# Designing a minibinder for a Brevibacillus transcriptional activator domain protein

The binder covers a mostly helical surface where nonpolar side chains lie beside arginines and a few other polar residues. This surface belongs to a bacterial transcriptional activator domain-containing protein from Brevibacillus. No binder here was made or tested, so all structures and binding effects are predictions.

Target sequence, possibly one domain of the protein: MCRGNQKCSQYIRALRRMYRLFRMGGNAVLAAGSLQRILAIAPESETDGRELIELHLEAGNCNEALRVYWQLEQFIRDELGVAMEEEAVRLYQQMRHQG

Starting minibinder, 94 residues: MTKEEQKEIFKEKALEKIEKVVIEFPDDEDLLEKLEATLGRFFGSLDSKGEKFEDVTLDEFINALEFLAESVENERAKEALEDIIEDLREALEQ

Backbone model:
């Protein structure tokens, strides 16, 4: 996690704008790359993590989606000591029943 | 790999390099706005009769990037974009 610096939020805002641009253009590989860079800076972001999971599911990459969920859960549970948000858990359960 | 697939990968790799320039200057709203305006033409809705990104030729793509680089106010970002464009033109001529 970037410590006490507005540069980290600027990086994340810029990357989210690039993600939206690539998403709009149907460039799933580039869109996923932008989200992966966000998660490298802010691994606790369940919002960006869910977007990446959904993107992998839309591309038919169920294994990649599960890997993203598991990595996010490990960070949230192990480093922050809290449970995942219900929206993320529901998405995970949906992946398992469909897969 | 087909020539069409190679051209698509070439354009995608160029966009990845451009994203790295944006990350280098993450507080540069002028750069972001001009990039969004330039690339939005390629990612725009077909209801305006715009071209799909896969239908954009390499020359059209590179020319758009040159226009972007000319319009960017940040000289360091402009230089980085021009370096990318030079590399792309050299790769195209090989």
């Amino acid at each position: 996690m970037c410590r006490g610096n507005q540069k980290c939020s600027q990086y994340i805002r810029a990357l989210r704008r690039m993600y939206r641009l690539f998403r709009m253009g149907g460039n799933a590989v580039l869109a996923a790359g932008s989200l992966q860079r966000i998660l490298a800076i802010a691994p606790e972001s369940e919002t960006d993590g869910r977007e990446l999971i959904e993107l992998h599911l839309e591309a038919g990459n169920c294994n990649e989606a599960l890997r993203v969920y598991w990595q996010l859960e490990q960070f949230i549970r192990d480093e922050l000591g809290v449970a995942m948000e219900e929206e993320a858990v529901r998405l995970y359960q949906q992946m398992r029943h469909q897969g | 790999m087909t020539k069409e697939e190679q051209k698509e990968i070439f354009k995608e790799k160029a966009l990845e390099k451009i994203e790295k320039v944006v990350i280098e200057f993450p507080d540069d709203e002028d750069l972001l706005e001009k990039l969004e305006a330039t690339l939005g033409r390629f990612f725009g809705s077909l209801d305006s009769k715009g071209e799909k990104f896969e239908d954009v030729t390499l020359d059209e793509f590179i020319n758009a990037l040159e226009f972007l680089a000319e319009s960017v106010e940040n000289e360091r970002a402009k230089e980085a974009l021009e370096d990318i464009i030079e590399d792309l033109r050299e790769a195209l001529e090989q």

The binder makes contact through its first two helices and the loop between them. Each variant is built on and compared with the working design, the best one so far.

## 1. E4D + E12Q + E51L

What do two helix 1 mutations and one in a loop achieve? The variant is expected to be a stronger binder and becomes the working design. Binder positions 4 and 51 have no steady target contact before or after, and Gln12, like the glutamate it replaces, only grazes target Asn27 and Leu30. Binder Glu36 adds packing against target Arg17, but the contacts do not reveal which mutation helps.

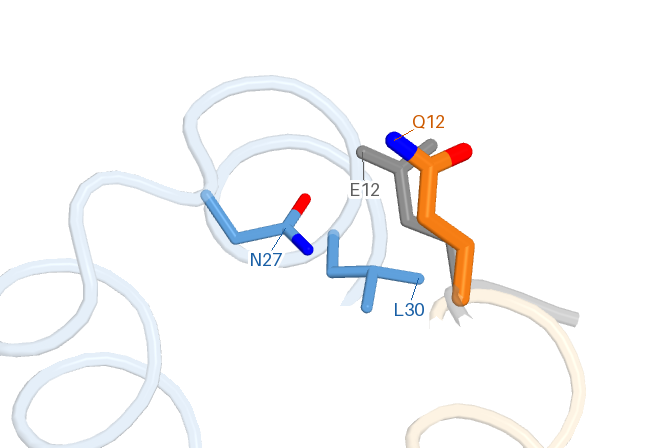
E12Q near target Asn27 and Leu30, with the old side chain gray, the new one orange and target residues blue. Only one of the repeated predictions is pictured each time, with dashes for its possible hydrogen bonds; the text follows the consensus of the predictions, so the two can differ.

## 2. V22I

Can helix 1 take one more carbon here? Computed binding goes down sharply, and no reliable pose emerges. Binder Val22 rests against target Met18. Isoleucine is also nonpolar and branched, so the likely problem is a lack of room.

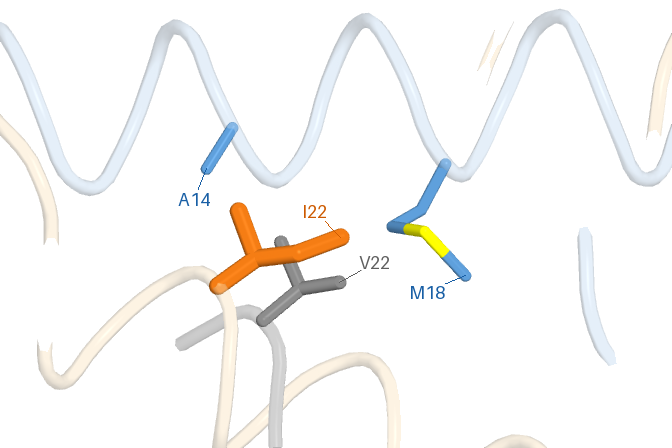
V22I with target Ala14 and Met18.

## 3. L39I + F43W + F53S

How does reshaping helix 2 and a later loop fare? Predicted affinity is far lower, with no dependable placement. Binder Phe43 lies against target Leu21, Met24 and Gly25, while Leu39 and Phe53 only brush the target. Tryptophan may be too bulky, or serine may remove support for the fold, but neither is tested alone.

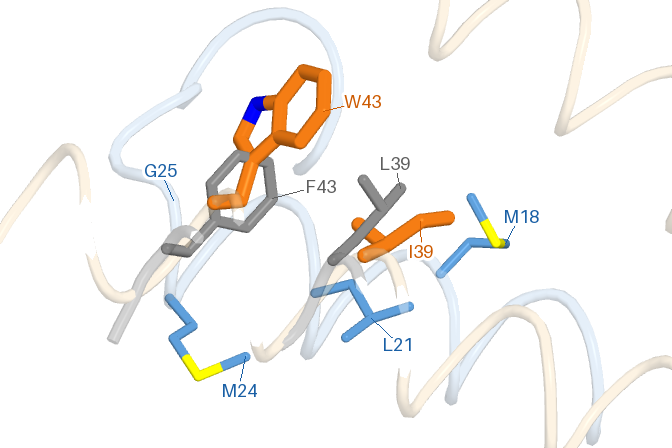
F43W and L39I with target Met18, Leu21, Met24 and Gly25.

## 4. V22L + L32Y + E36D

What if both contact helices change? The modelled interface deteriorates badly, leaving the pose uncertain. In the working design, Val22 meets target Met18, Leu32 meets target Ala14 and Arg17, and Glu36 forms a salt bridge with that arginine. The larger leucine and tyrosine could crowd the surface, and the shorter aspartate could fall short of its partner.

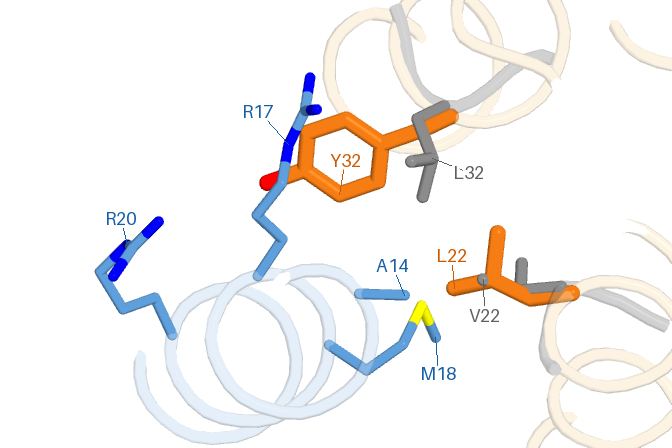
L32Y and V22L laid onto the earlier design's pose, with target Ala14, Arg17, Met18 and Arg20.

## 5. E33N

Does a neutral amide in helix 2 matter? Computed binding stays about level, so the mutation is not kept. Binder Glu33 only skims target Arg17, whereas Asn33 hydrogen-bonds to it. Elsewhere, binder Lys11 and Asp27 gain contacts while Glu19 and Phe43 lose some packing, so the changes may cancel.

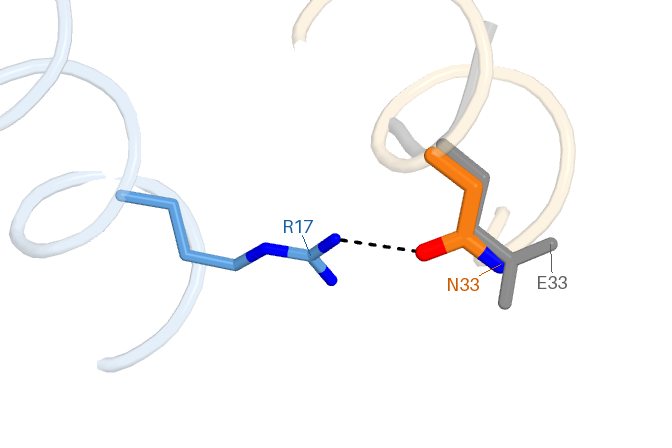
E33N with target Arg17.

## 6. E16K + I23L + A37S

What comes of a charge reversal and two subtler swaps? Predicted affinity is essentially unchanged, and the working design stands. Binder residue 16 still touches target Leu30, plausibly through the carbon stretch that glutamate and lysine share. Leu23 keeps the contacts with target Tyr11 and Leu15, and binder residue 37 has no steady contact in either form.

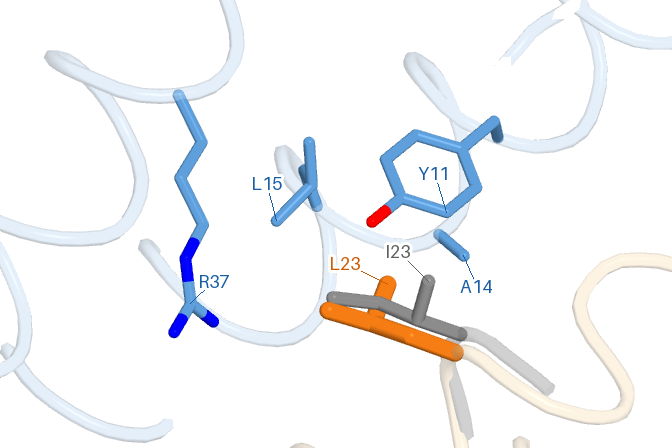
I23L with target Tyr11, Ala14, Leu15 and Arg37.

## 7. L15Y + P26R + L32D

Can three nonpolar positions accept polar groups? This variant is expected to be a much weaker binder and has no trustworthy pose. It replaces binder Leu15, which sits against target Phe22 and Leu30, the loop's Pro26, against target Gln10 and Tyr11, and Leu32, against target Ala14 and Arg17. Burying a hydroxyl or a charge at any of them could be costly.

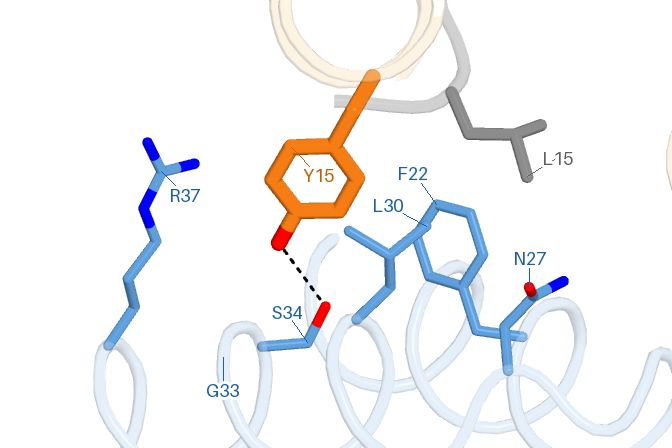
L15Y with target residues including Phe22, Asn27 and Leu30.

## 8. L15M + E19I + E36D

What follows from two mutations in helix 1 and a shorter acid in helix 2? Computed binding falls steeply, and the binder cannot be placed reliably. Isoleucine cannot reproduce binder Glu19's hydrogen bond to target Ser34 or salt bridge with target Arg37. Methionine may fit target Phe22 and Leu30 less well. E36D also appears in variant 4, which makes it a suspect without isolating it.

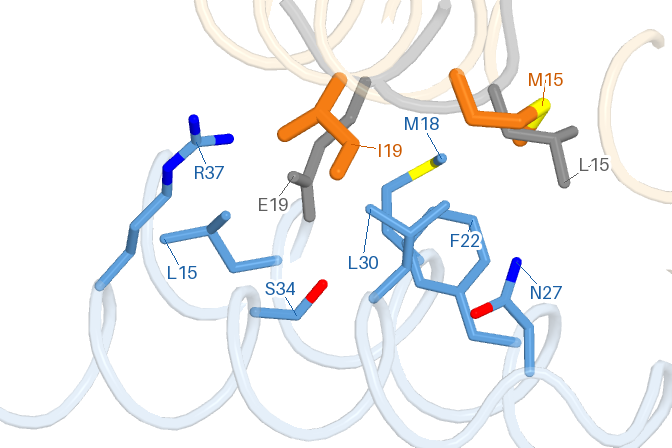
E19I and L15M with target residues including Met18, Phe22, Leu30, Ser34 and Arg37.

## 9. K11I + E19L + P26A

How do nonpolar replacements in helix 1 and the following loop compare? The modelled interface holds about steady, and none is adopted. Binder Leu19 retains target Met18 and Phe22 but loses Leu15, Ser34 and Arg37, suggesting that the polar bonds are dispensable. Ala26 keeps target Tyr11 but not Gln10, and Ile11 makes no steady contact. New contacts from binder Gln12 and Val22 may compensate.

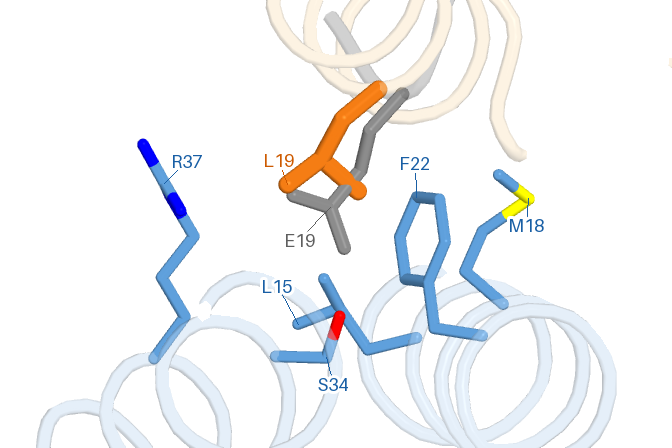
E19L with target Leu15, Met18, Phe22, Ser34 and Arg37.

## 10. I84V

Does trimming helix 4 have an effect? Predicted affinity hardly moves, and the working design keeps isoleucine. Neither side chain has steady contact with the target, which fits the result.

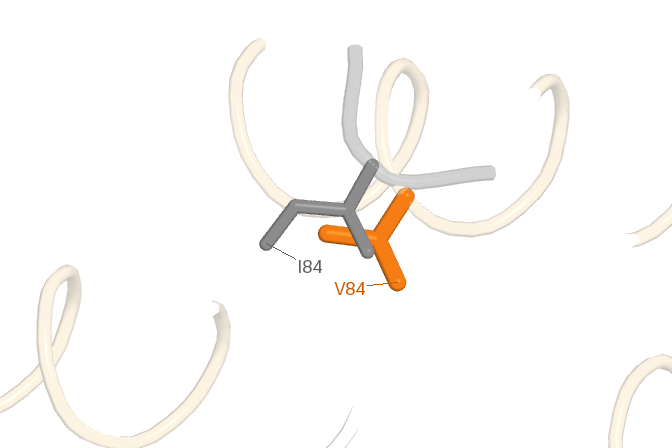
I84V, with no target residue close enough to be drawn.

## 11. P26G

What happens with glycine in the connecting loop? The modelled interface deteriorates greatly. Binder Gly26 loses the proline's contacts with target Gln10 and Tyr11, and binder Leu32 and Leu35 also shed packing. Since alanine is tolerated in variant 9, this position probably needs at least a small side chain, or a backbone less flexible than glycine's.

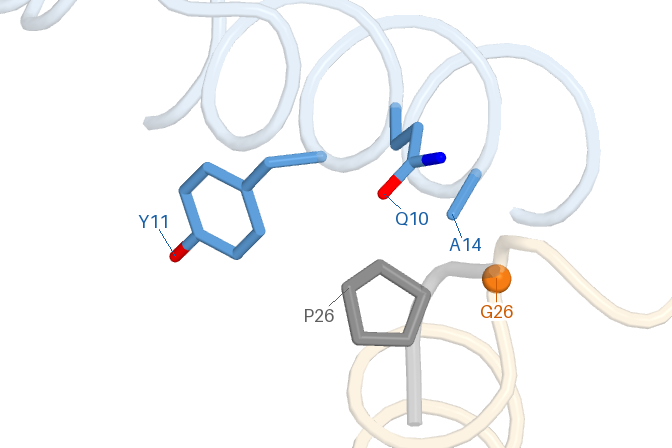
P26G with target Gln10, Tyr11 and Ala14.

## 12. I23L

What does this mutation do alone? Computed binding goes up, and it joins the working design. Binder Leu23 touches the same target residues, Tyr11 and Leu15, while Gln12 gains a hydrogen bond to target Asn27 and Asp27 meets target Gln10. Binder Glu19 and Glu36 lose some packing. Leucine's shape may seat the helix better, a benefit that its companions in variant 6 may have masked.

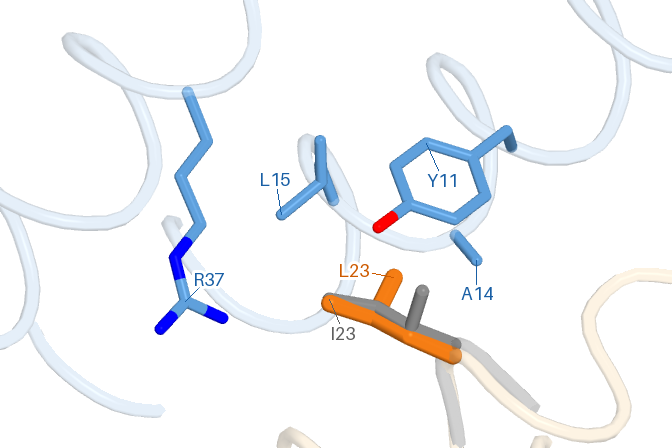
I23L with target Tyr11, Ala14, Leu15 and Arg37.

## 13. L32M + L39I + F53K

What about two nonpolar swaps in helix 2 and a charge in a loop? Predicted affinity is lower. Binder Met32 adds target Met18 to its contacts, Ile39 settles against target Leu21, and Lys53 stays marginal. However, binder Phe43 loses target Met24, and Gln12 trades its hydrogen bond for packing on target Leu30. The added packing may come at the expense of overall fit.

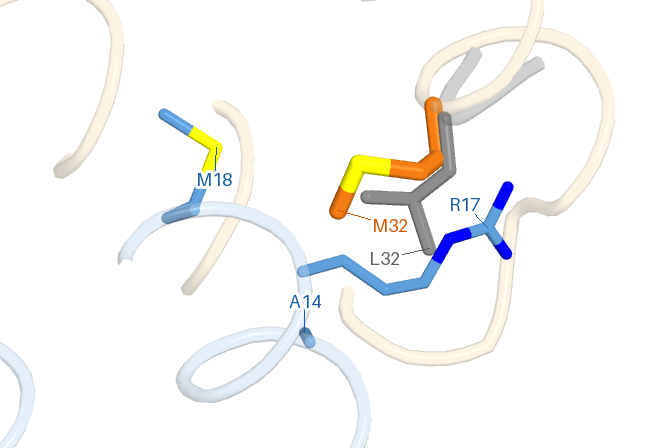
L32M with target Ala14, Arg17 and Met18.

## 14. V22R

Can a long, charged side chain replace this valine? The variant is expected to bind far more weakly, with no convincing pose. Arginine would bring bulk and charge to the contact with target Met18. Together with V22I, this suggests a tight space.

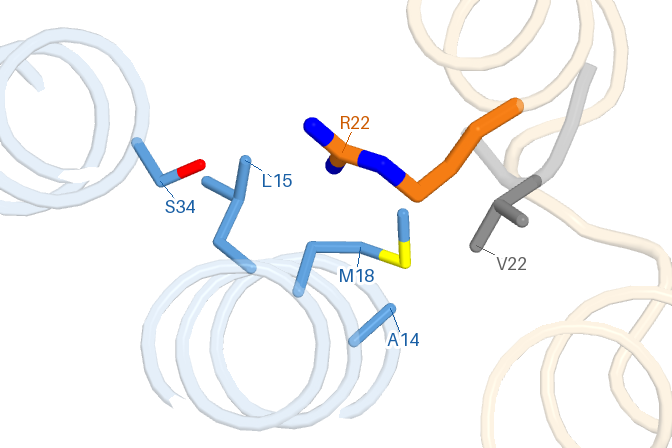
V22R with target Ala14, Leu15, Met18 and Ser34.

## 15. E36R

What does reversing a helix 2 charge do? Computed binding drops heavily, and the pose becomes unreliable. Binder Glu36 pairs with target Arg17 and lies against target Leu21. Arginine removes that salt bridge and probably repels its former partner.

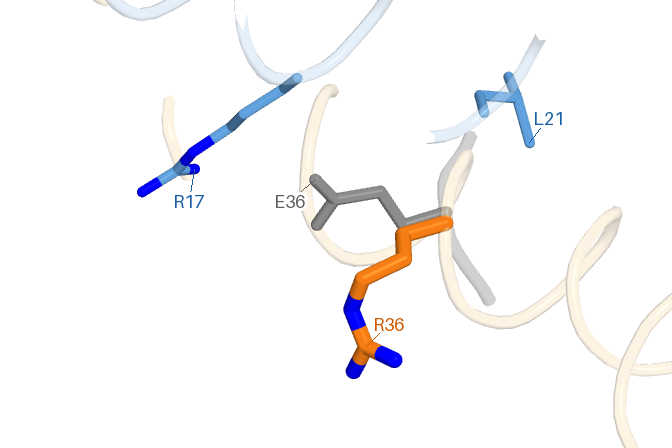
E36R with target Arg17 and Leu21.

## 16. E33N

Does this mutation behave differently now that the binder has Leu23? Again predicted affinity is about the same, and glutamate stays. Asn33 hydrogen-bonds to target Arg17 and binder Lys11 to the backbone of target Gly25, but binder Gln12 loses its bond to target Asn27.

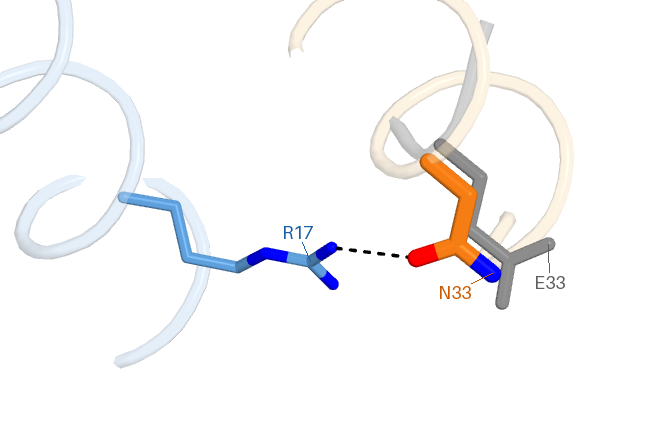
E33N with target Arg17.

## 17. F10A + K17R + E19L

How do three helix 1 mutations fare together? The modelled interface improves, and all three enter the working design. Binder Leu19 keeps target Met18 and Phe22 while giving up the bonds to Ser34 and Arg37, and binder Leu35 loses packing. Binder positions 10 and 17 have no steady contact before or after. Leucine may suit its nonpolar neighbors, but variant 9 shows no net gain with it, so the credit remains shared.

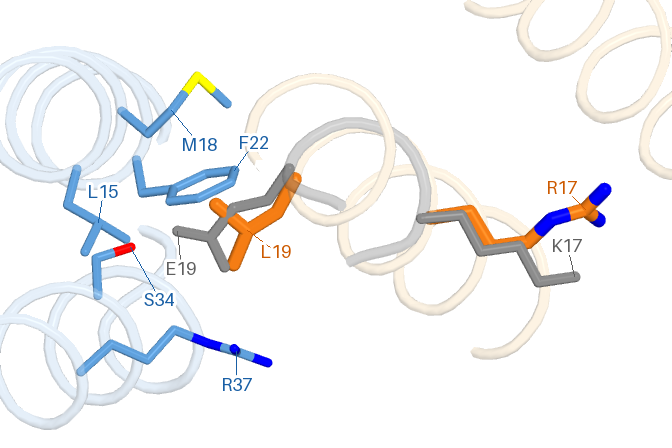
E19L and K17R with target Leu15, Met18, Phe22, Ser34 and Arg37.

## 18. L19E + L23K + T57D

What if two helix 1 leucines and a loop threonine become charged? Predicted affinity is much lower, with no reliable pose. Glutamate at binder position 19 is tolerated in earlier designs, and Thr57 has no steady contact. Suspicion therefore falls on L23K, which puts a positive charge where leucine meets target Tyr11, Leu15 and Arg37, although it is not tested alone.

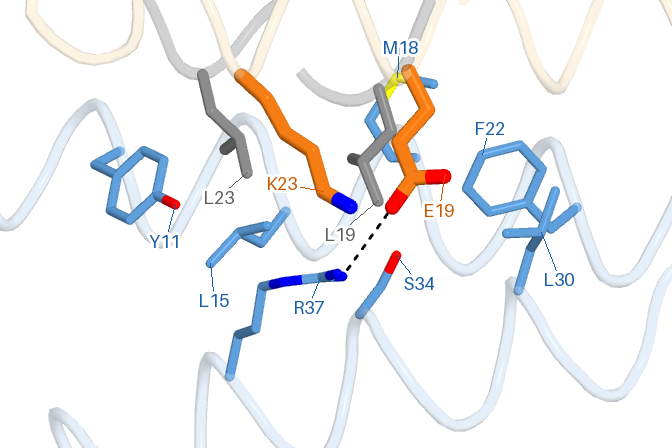
L19E and L23K with target residues including Tyr11, Leu15, Met18, Phe22 and Arg37.

## What the target wants from a binder

The best design is variant 17, carrying E4D + F10A + E12Q + K17R + E19L + I23L + E51L. It is expected to be a far stronger binder than the starting design, and its interface is modelled with confidence.

Final sequence: MTKDEQKEIAKQKALERILKVVLEFPDDEDLLEKLEATLGRFFGSLDSKGLKFEDVTLDEFINALEFLAESVENERAKEALEDIIEDLREALEQ

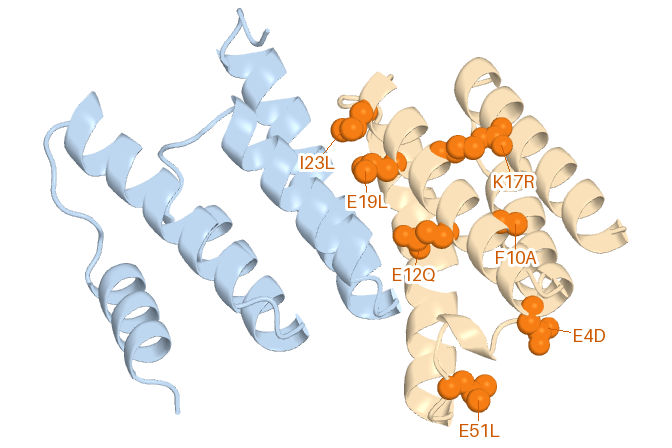
The final complex, with the target pale blue, the binder pale orange and side chains that differ from the start as orange spheres.

The predictions favor a close-fitting nonpolar face on helix 1. Binder Leu15 and Leu19 cover target Phe22, Leu30 and Met18, although glutamate is also workable at 19. The clearest preferences are valine at 22, against target Met18, and leucine at 23, against target Tyr11 and Leu15. Binder Pro26 holds the loop against target Tyr11, and Gln12 adds a hydrogen bond to target Asn27.

On helix 2, the predictions favor keeping Leu32 against target Ala14 and Arg17, and Phe43 against target Leu21, Met24 and Gly25, though neither is varied alone. Binder Glu29 and Glu36 supply negative charge to target Arg17.

The models argue against larger side chains at binder position 22, glycine at 26 and positive charge at 36. With less certainty, they also disfavor aspartate at 36 and charged residues at 23 or 32.